# Tuning a nanobody against a sigma factor domain

The target, a Leifsonia protein containing an RNA polymerase sigma factor 70 region 4 type 2 domain: MDTVDKLTVRKAFATLPDRWRTVLWYSEVEGMGATEIAGKLDITPAAAAMLTYRARQGLRRAWHAAASD

The starting nanobody: QVQLQESGGGVVGPGGSLRLACAFSGRTGSRFDVAWFRQTPGEERDFVAAIFAWNGNTSYGDFVEGRFTITRDNAKNTVNLQMNFLKPEDTADYYCAAYPEDYDGDDYAYWGQGTQVTVSS

The site is mostly helical, with a nonpolar patch at target A46, M50 and Y53 beside positively charged target R54, R60 and R61. The nanobody meets it with its framework and three binding loops, CDR1 to CDR3.

Numbering is sequential rather than by an antibody scheme, and residues belong to the binder unless marked as the target's. All structures and effects on binding are computed predictions, not measurements.

## CDR2 and its neighbours

Does W54→I in CDR2 raise affinity? No, predicted affinity drops sharply. W54 lies against target R60, R61 and H64, whereas the variant cannot be placed reliably. Isoleucine probably cannot cover those side chains as a broad ring does.

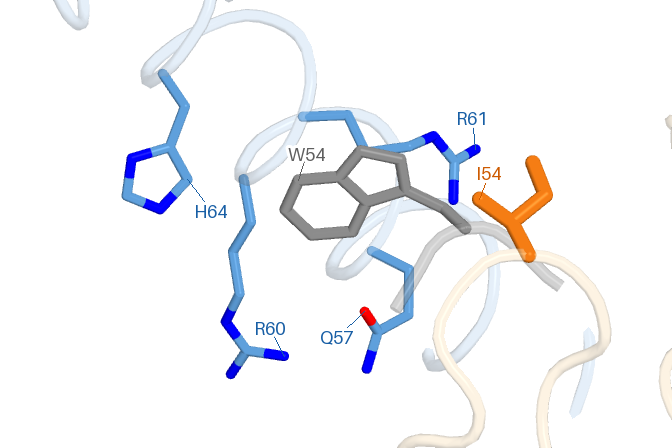
W54→I near target Q57, R60, R61 and H64, with the old side chain gray, the new one orange and target residues blue. In every panel, a dashed line is a polar contact in that particular model; the discussion ignores those that don't recur across predictions.

Does N55→S in CDR2 with P100→A in CDR3 at least match the starting design? No, predicted binding falls far short. Position 55 keeps its hydrogen bond to target Q57, position 100 keeps its backbone bond to target R54, and E44 gains contact with target T44. These contacts do not explain the loss.

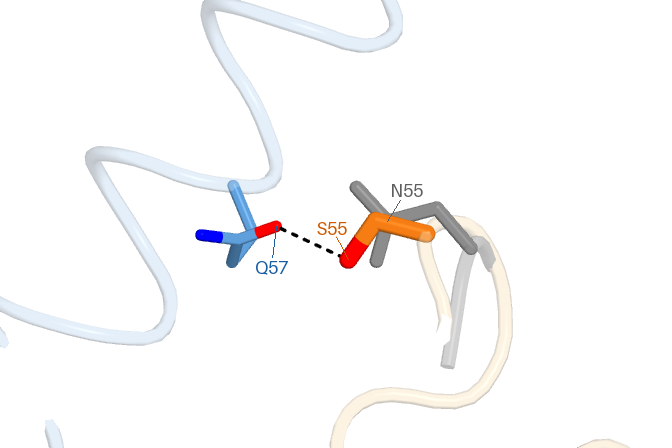
N55→S beside target Q57.

Do N55→S, N57→D and P100→A together make a weaker binder? No, a stronger one is predicted, and it becomes the working design. In CDR2, N57 only grazes target Q57 and R60, but D57 forms a salt bridge with that arginine. S55 keeps its hydrogen bond, while A100 just brushes target R54. Only N57→D separates this variant from the previous one, so the new charge pair likely explains the gain.

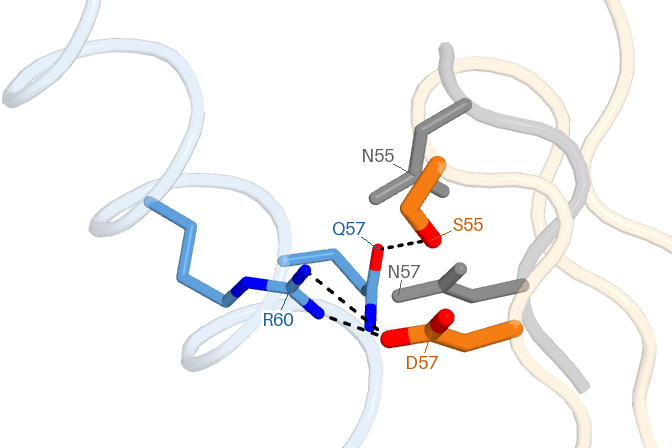
N57→D and N55→S beside target Q57 and R60.

Is D57→W, with Y103→N and G105→T in CDR3, likely to harm binding? Yes, the predicted harm is large. W57 rests against target R60 but cannot pair with its charge. N103 gains a backbone hydrogen bond to target R54, and position 105 still skims target R19. The lost salt bridge is a plausible cause, though it is not isolated.

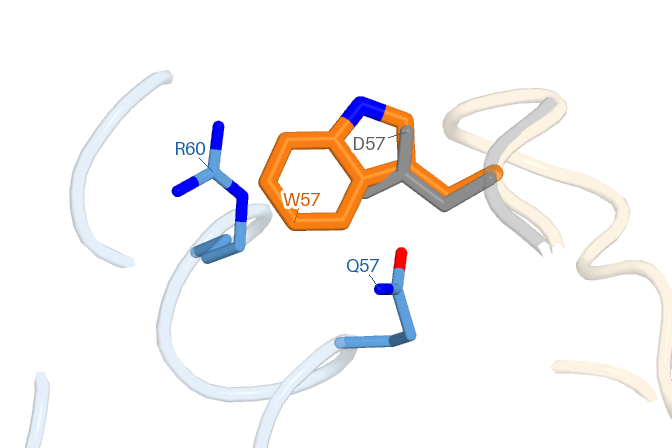
D57→W beside target Q57 and R60.

## The aromatic and acidic contacts

Does D33→E in CDR1 with W54→F help or hurt? It hurts predicted binding badly, leaving no dependable pose. The longer glutamate may misplace D33's salt bridge to target R54, or the smaller ring may cover too little of target R60, R61 and H64.

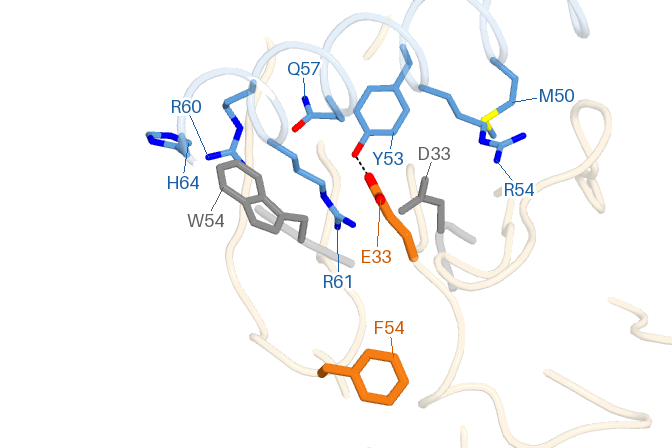
D33→E and W54→F with target M50, Y53, R54, Q57, R60, R61 and H64.

What happens with S55→D and Y99→F? Modelled binding becomes much weaker, and the complex is uncertain. In the working design, S55 hydrogen-bonds to target Q57, and Y99 in CDR3 lies against target M50 and R54. Each mutation removes a hydroxyl and one adds a charge, but their effects cannot be separated.

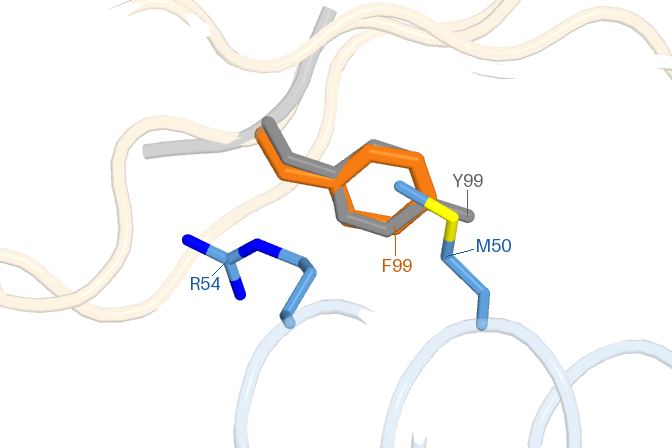
Y99→F beside target M50 and R54.

Does F52→Q in CDR2 with D104→K in CDR3 gain affinity? No, predicted affinity falls steeply, with no convincing pose. The variant gives up a ring that touches target Y53, R54 and Q57. It also reverses a charge lying loosely near target P17, R19 and W20, which may invite repulsion.

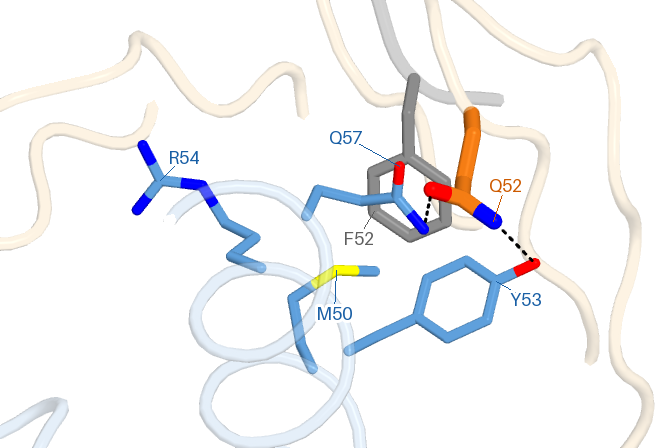
F52→Q among target M50, Y53, R54 and Q57.

Can a variant with S55→G, E101→T and D107→A equal the working design? No, it is predicted to be far weaker, and its placement is unresolved. The original side chains supply a hydrogen bond to target Q57 and CDR3 salt bridges to target R61 and R54, respectively. Removing them together probably costs too much polar pairing.

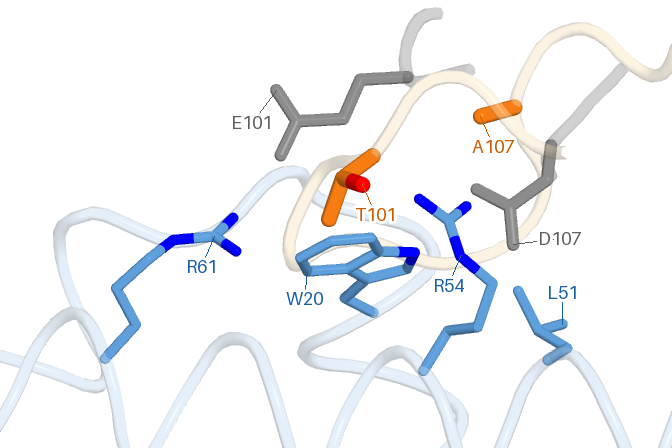
E101→T and D107→A laid onto the earlier pose, with target W20, L51, R54 and R61.

Would D57→P with Y103→F weaken the binder? Yes, greatly in the prediction, and no clear pose emerges. Y103 has no stable contact, so suspicion falls on proline, which cannot keep the salt bridge to target R60 and may distort CDR2.

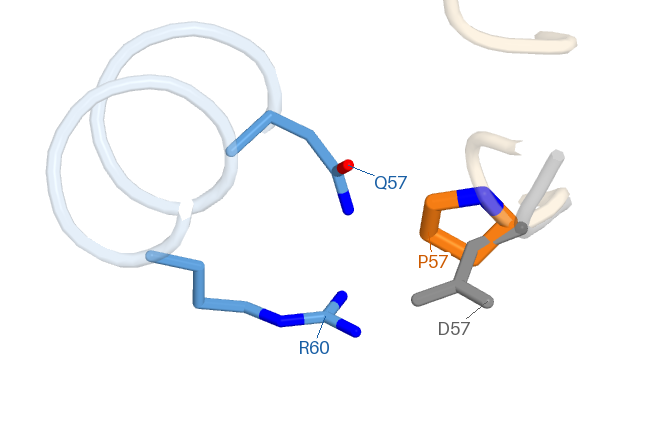
D57→P laid onto the earlier pose, beside target Q57 and R60.

Is D107→Y alone likely to be harmful? Yes, a severe loss is predicted. D107 sits against target R54 and pairs with its charge, while the variant has no reliable fit. A bulky neutral ring seems a poor substitute for that small acid.

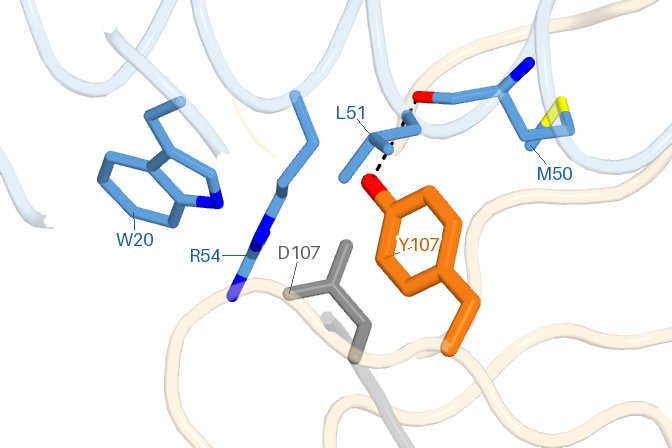
D107→Y near target W20, M50, L51 and R54.

Does W54→Q with S55→E hurt or help? It hurts heavily, by prediction, and leaves the pose in doubt. Glutamine lacks the flat face that tryptophan offers target R60, R61 and H64, and glutamate may be too long to reproduce serine's bond to target Q57.

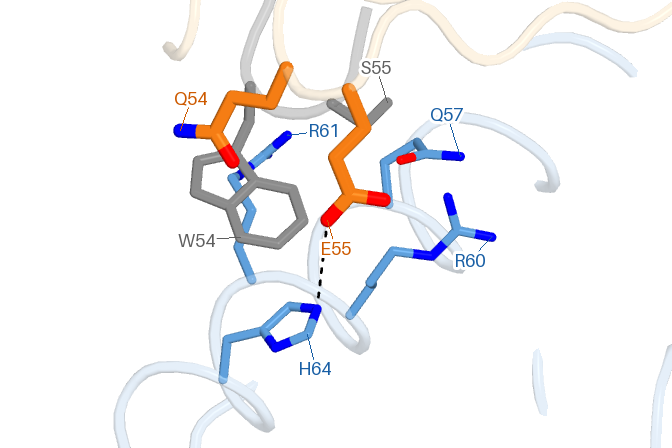
W54→Q and S55→E near target Q57, R60, R61 and H64.

## The rim and the nonpolar patch

What does D106→L in CDR3 do to binding? Predicted binding is roughly unchanged, and the mutation is not kept. D106 only brushes target R19, and leucine finds no lasting partner, although F52 gains contact with target M50. This rim position appears to contribute little.

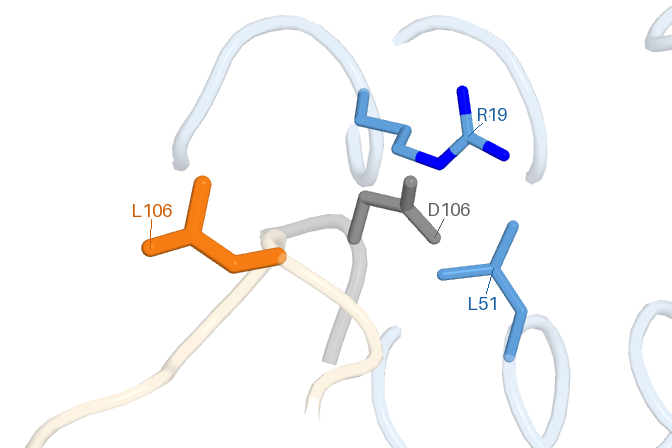
D106→L near target R19 and L51.

Is S59→V in CDR2 a gain-of-affinity mutation? Yes, predicted affinity improves, and V59 joins the working design. Both side chains touch target Y53, but valine offers the ring more nonpolar surface, a likely reason for the gain. F52 also picks up contact with target M50.

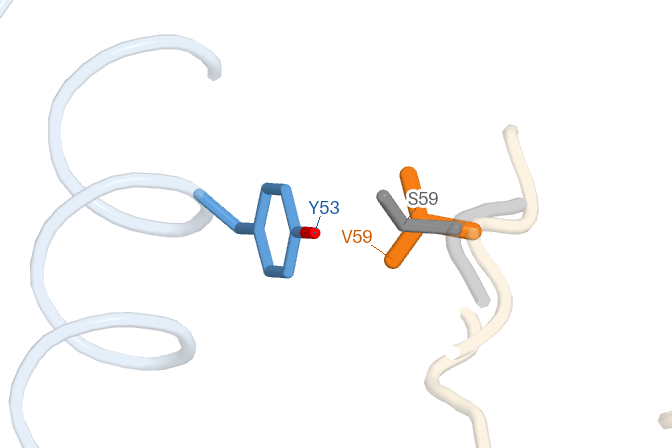
S59→V beside target Y53.

Does Y99→R hold up against this working design? No, computed binding falls far below it. Tyrosine lies against target M50 and R54, whereas R99 keeps only the latter contact, bringing like charges together. The pose shifts: D33 loses its salt bridge, and A35 and F37 leave target M50 and A46, respectively. New backbone bonds from E101 and Y103, plus D104's contact with target W20, apparently cannot compensate.

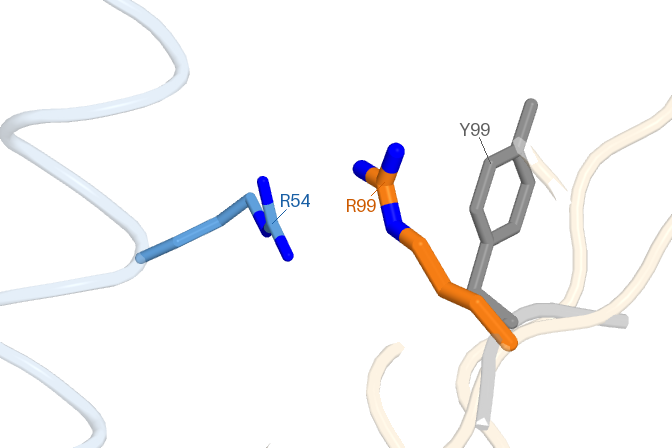
Y99→R beside target R54, with the old binder laid onto the new pose.

## Across the binding loops

Do W54→I, S55→D and E101→D make a weaker binder? Yes, a much weaker one is predicted, without a trustworthy pose. The ring covering target R60, R61 and H64 disappears, target Q57's serine partner changes, and the acid paired with target R61 shortens. W54→I is damaging alone in the starting design, so it may suffice here.

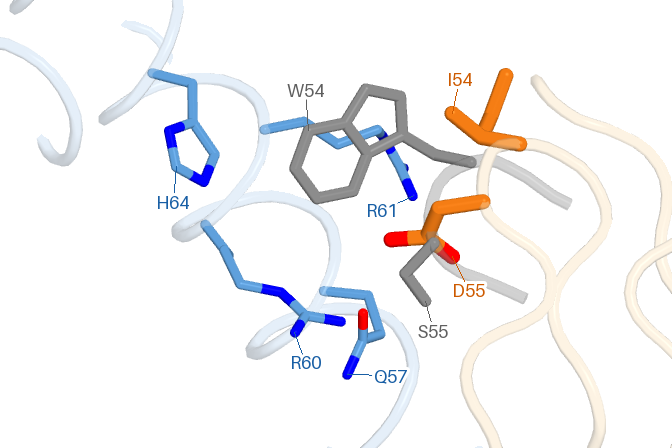
W54→I and S55→D near target Q57, R60, R61 and H64.

Is D33→Q with D57→Y likely to damage binding? Yes, the expected damage is large, and the binder finds no settled position. D33 forms a salt bridge with target R54, while D57 bonds to target Q57 and R60. Neutralizing both acids probably removes important attraction.

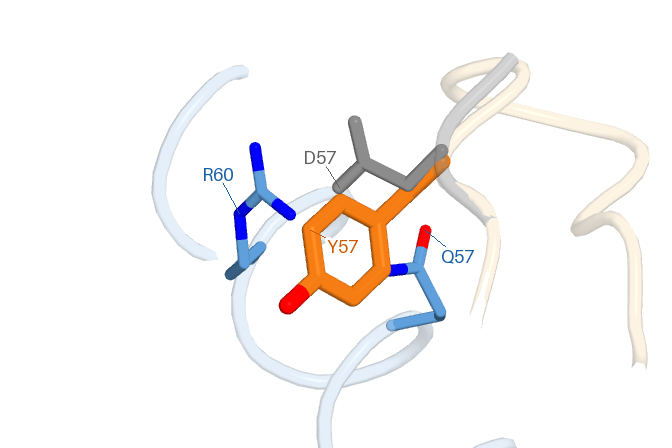
D57→Y laid onto the earlier pose, beside target Q57 and R60.

Does V59→I with D102→E in CDR3 help or hurt? It helps predicted binding, and both mutations are kept. The larger I59 stays against target Y53, while position 102 has no consistent contact before or after. D104 gains contact with target W20 and a salt bridge to target R54, as A100 loses a backbone bond to that arginine. Fuller packing or a CDR3 adjustment could be responsible.

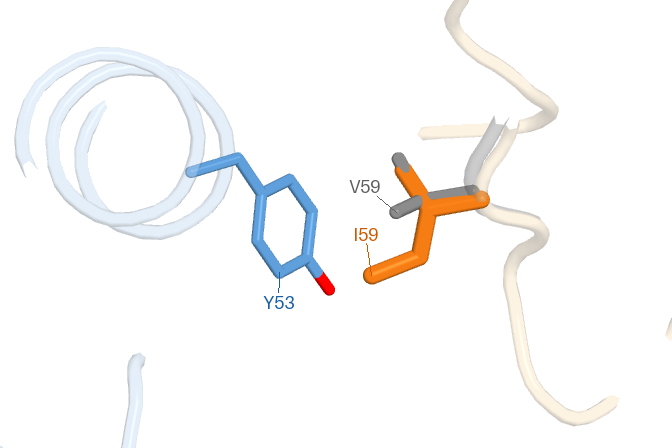
V59→I beside target Y53.

## What the target wants from a binder

The best design carries N55→S, N57→D, S59→I, P100→A and D102→E. It is predicted to bind far better than the start, with a confidently modelled interface.

Its sequence: QVQLQESGGGVVGPGGSLRLACAFSGRTGSRFDVAWFRQTPGEERDFVAAIFAWSGDTIYGDFVEGRFTITRDNAKNTVNLQMNFLKPEDTADYYCAAYAEEYDGDDYAYWGQGTQVTVSS

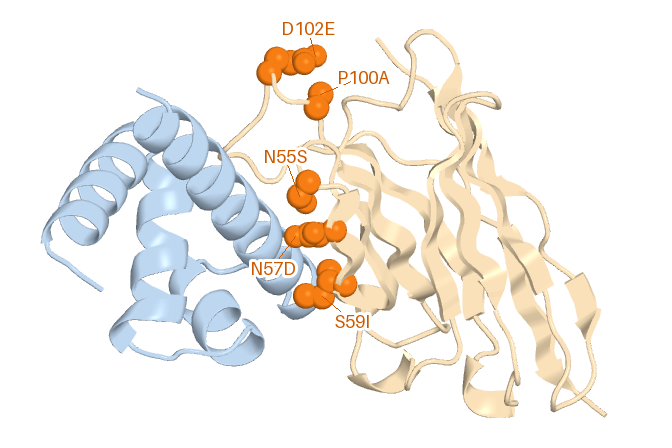
The final complex, with the target pale blue, the binder pale orange and side chains that differ from the start as orange spheres.

The predictions favor a nonpolar core ringed by acids. A35, F37, A50, F52 and Y99 cover target M50, while F47, F52 and a branched nonpolar residue at 59 meet target Y53. Tryptophan is preferred at 54, against target R60, R61 and H64.

Around that core, they favor aspartate at 57 for target R60, alongside S55's hydrogen bond to target Q57. In the final model, D33 pairs with target R54, D104 with target R54 and R61, and D107 with target R19. Position 106 looks more tolerant.

The predictions argue against losing the ring at 54, placing a positive charge at 99 or putting a bulky neutral residue at 107. Less directly, since the evidence comes from combined mutations, they also discourage replacing F52 or the aspartates at 33, 57 and 104.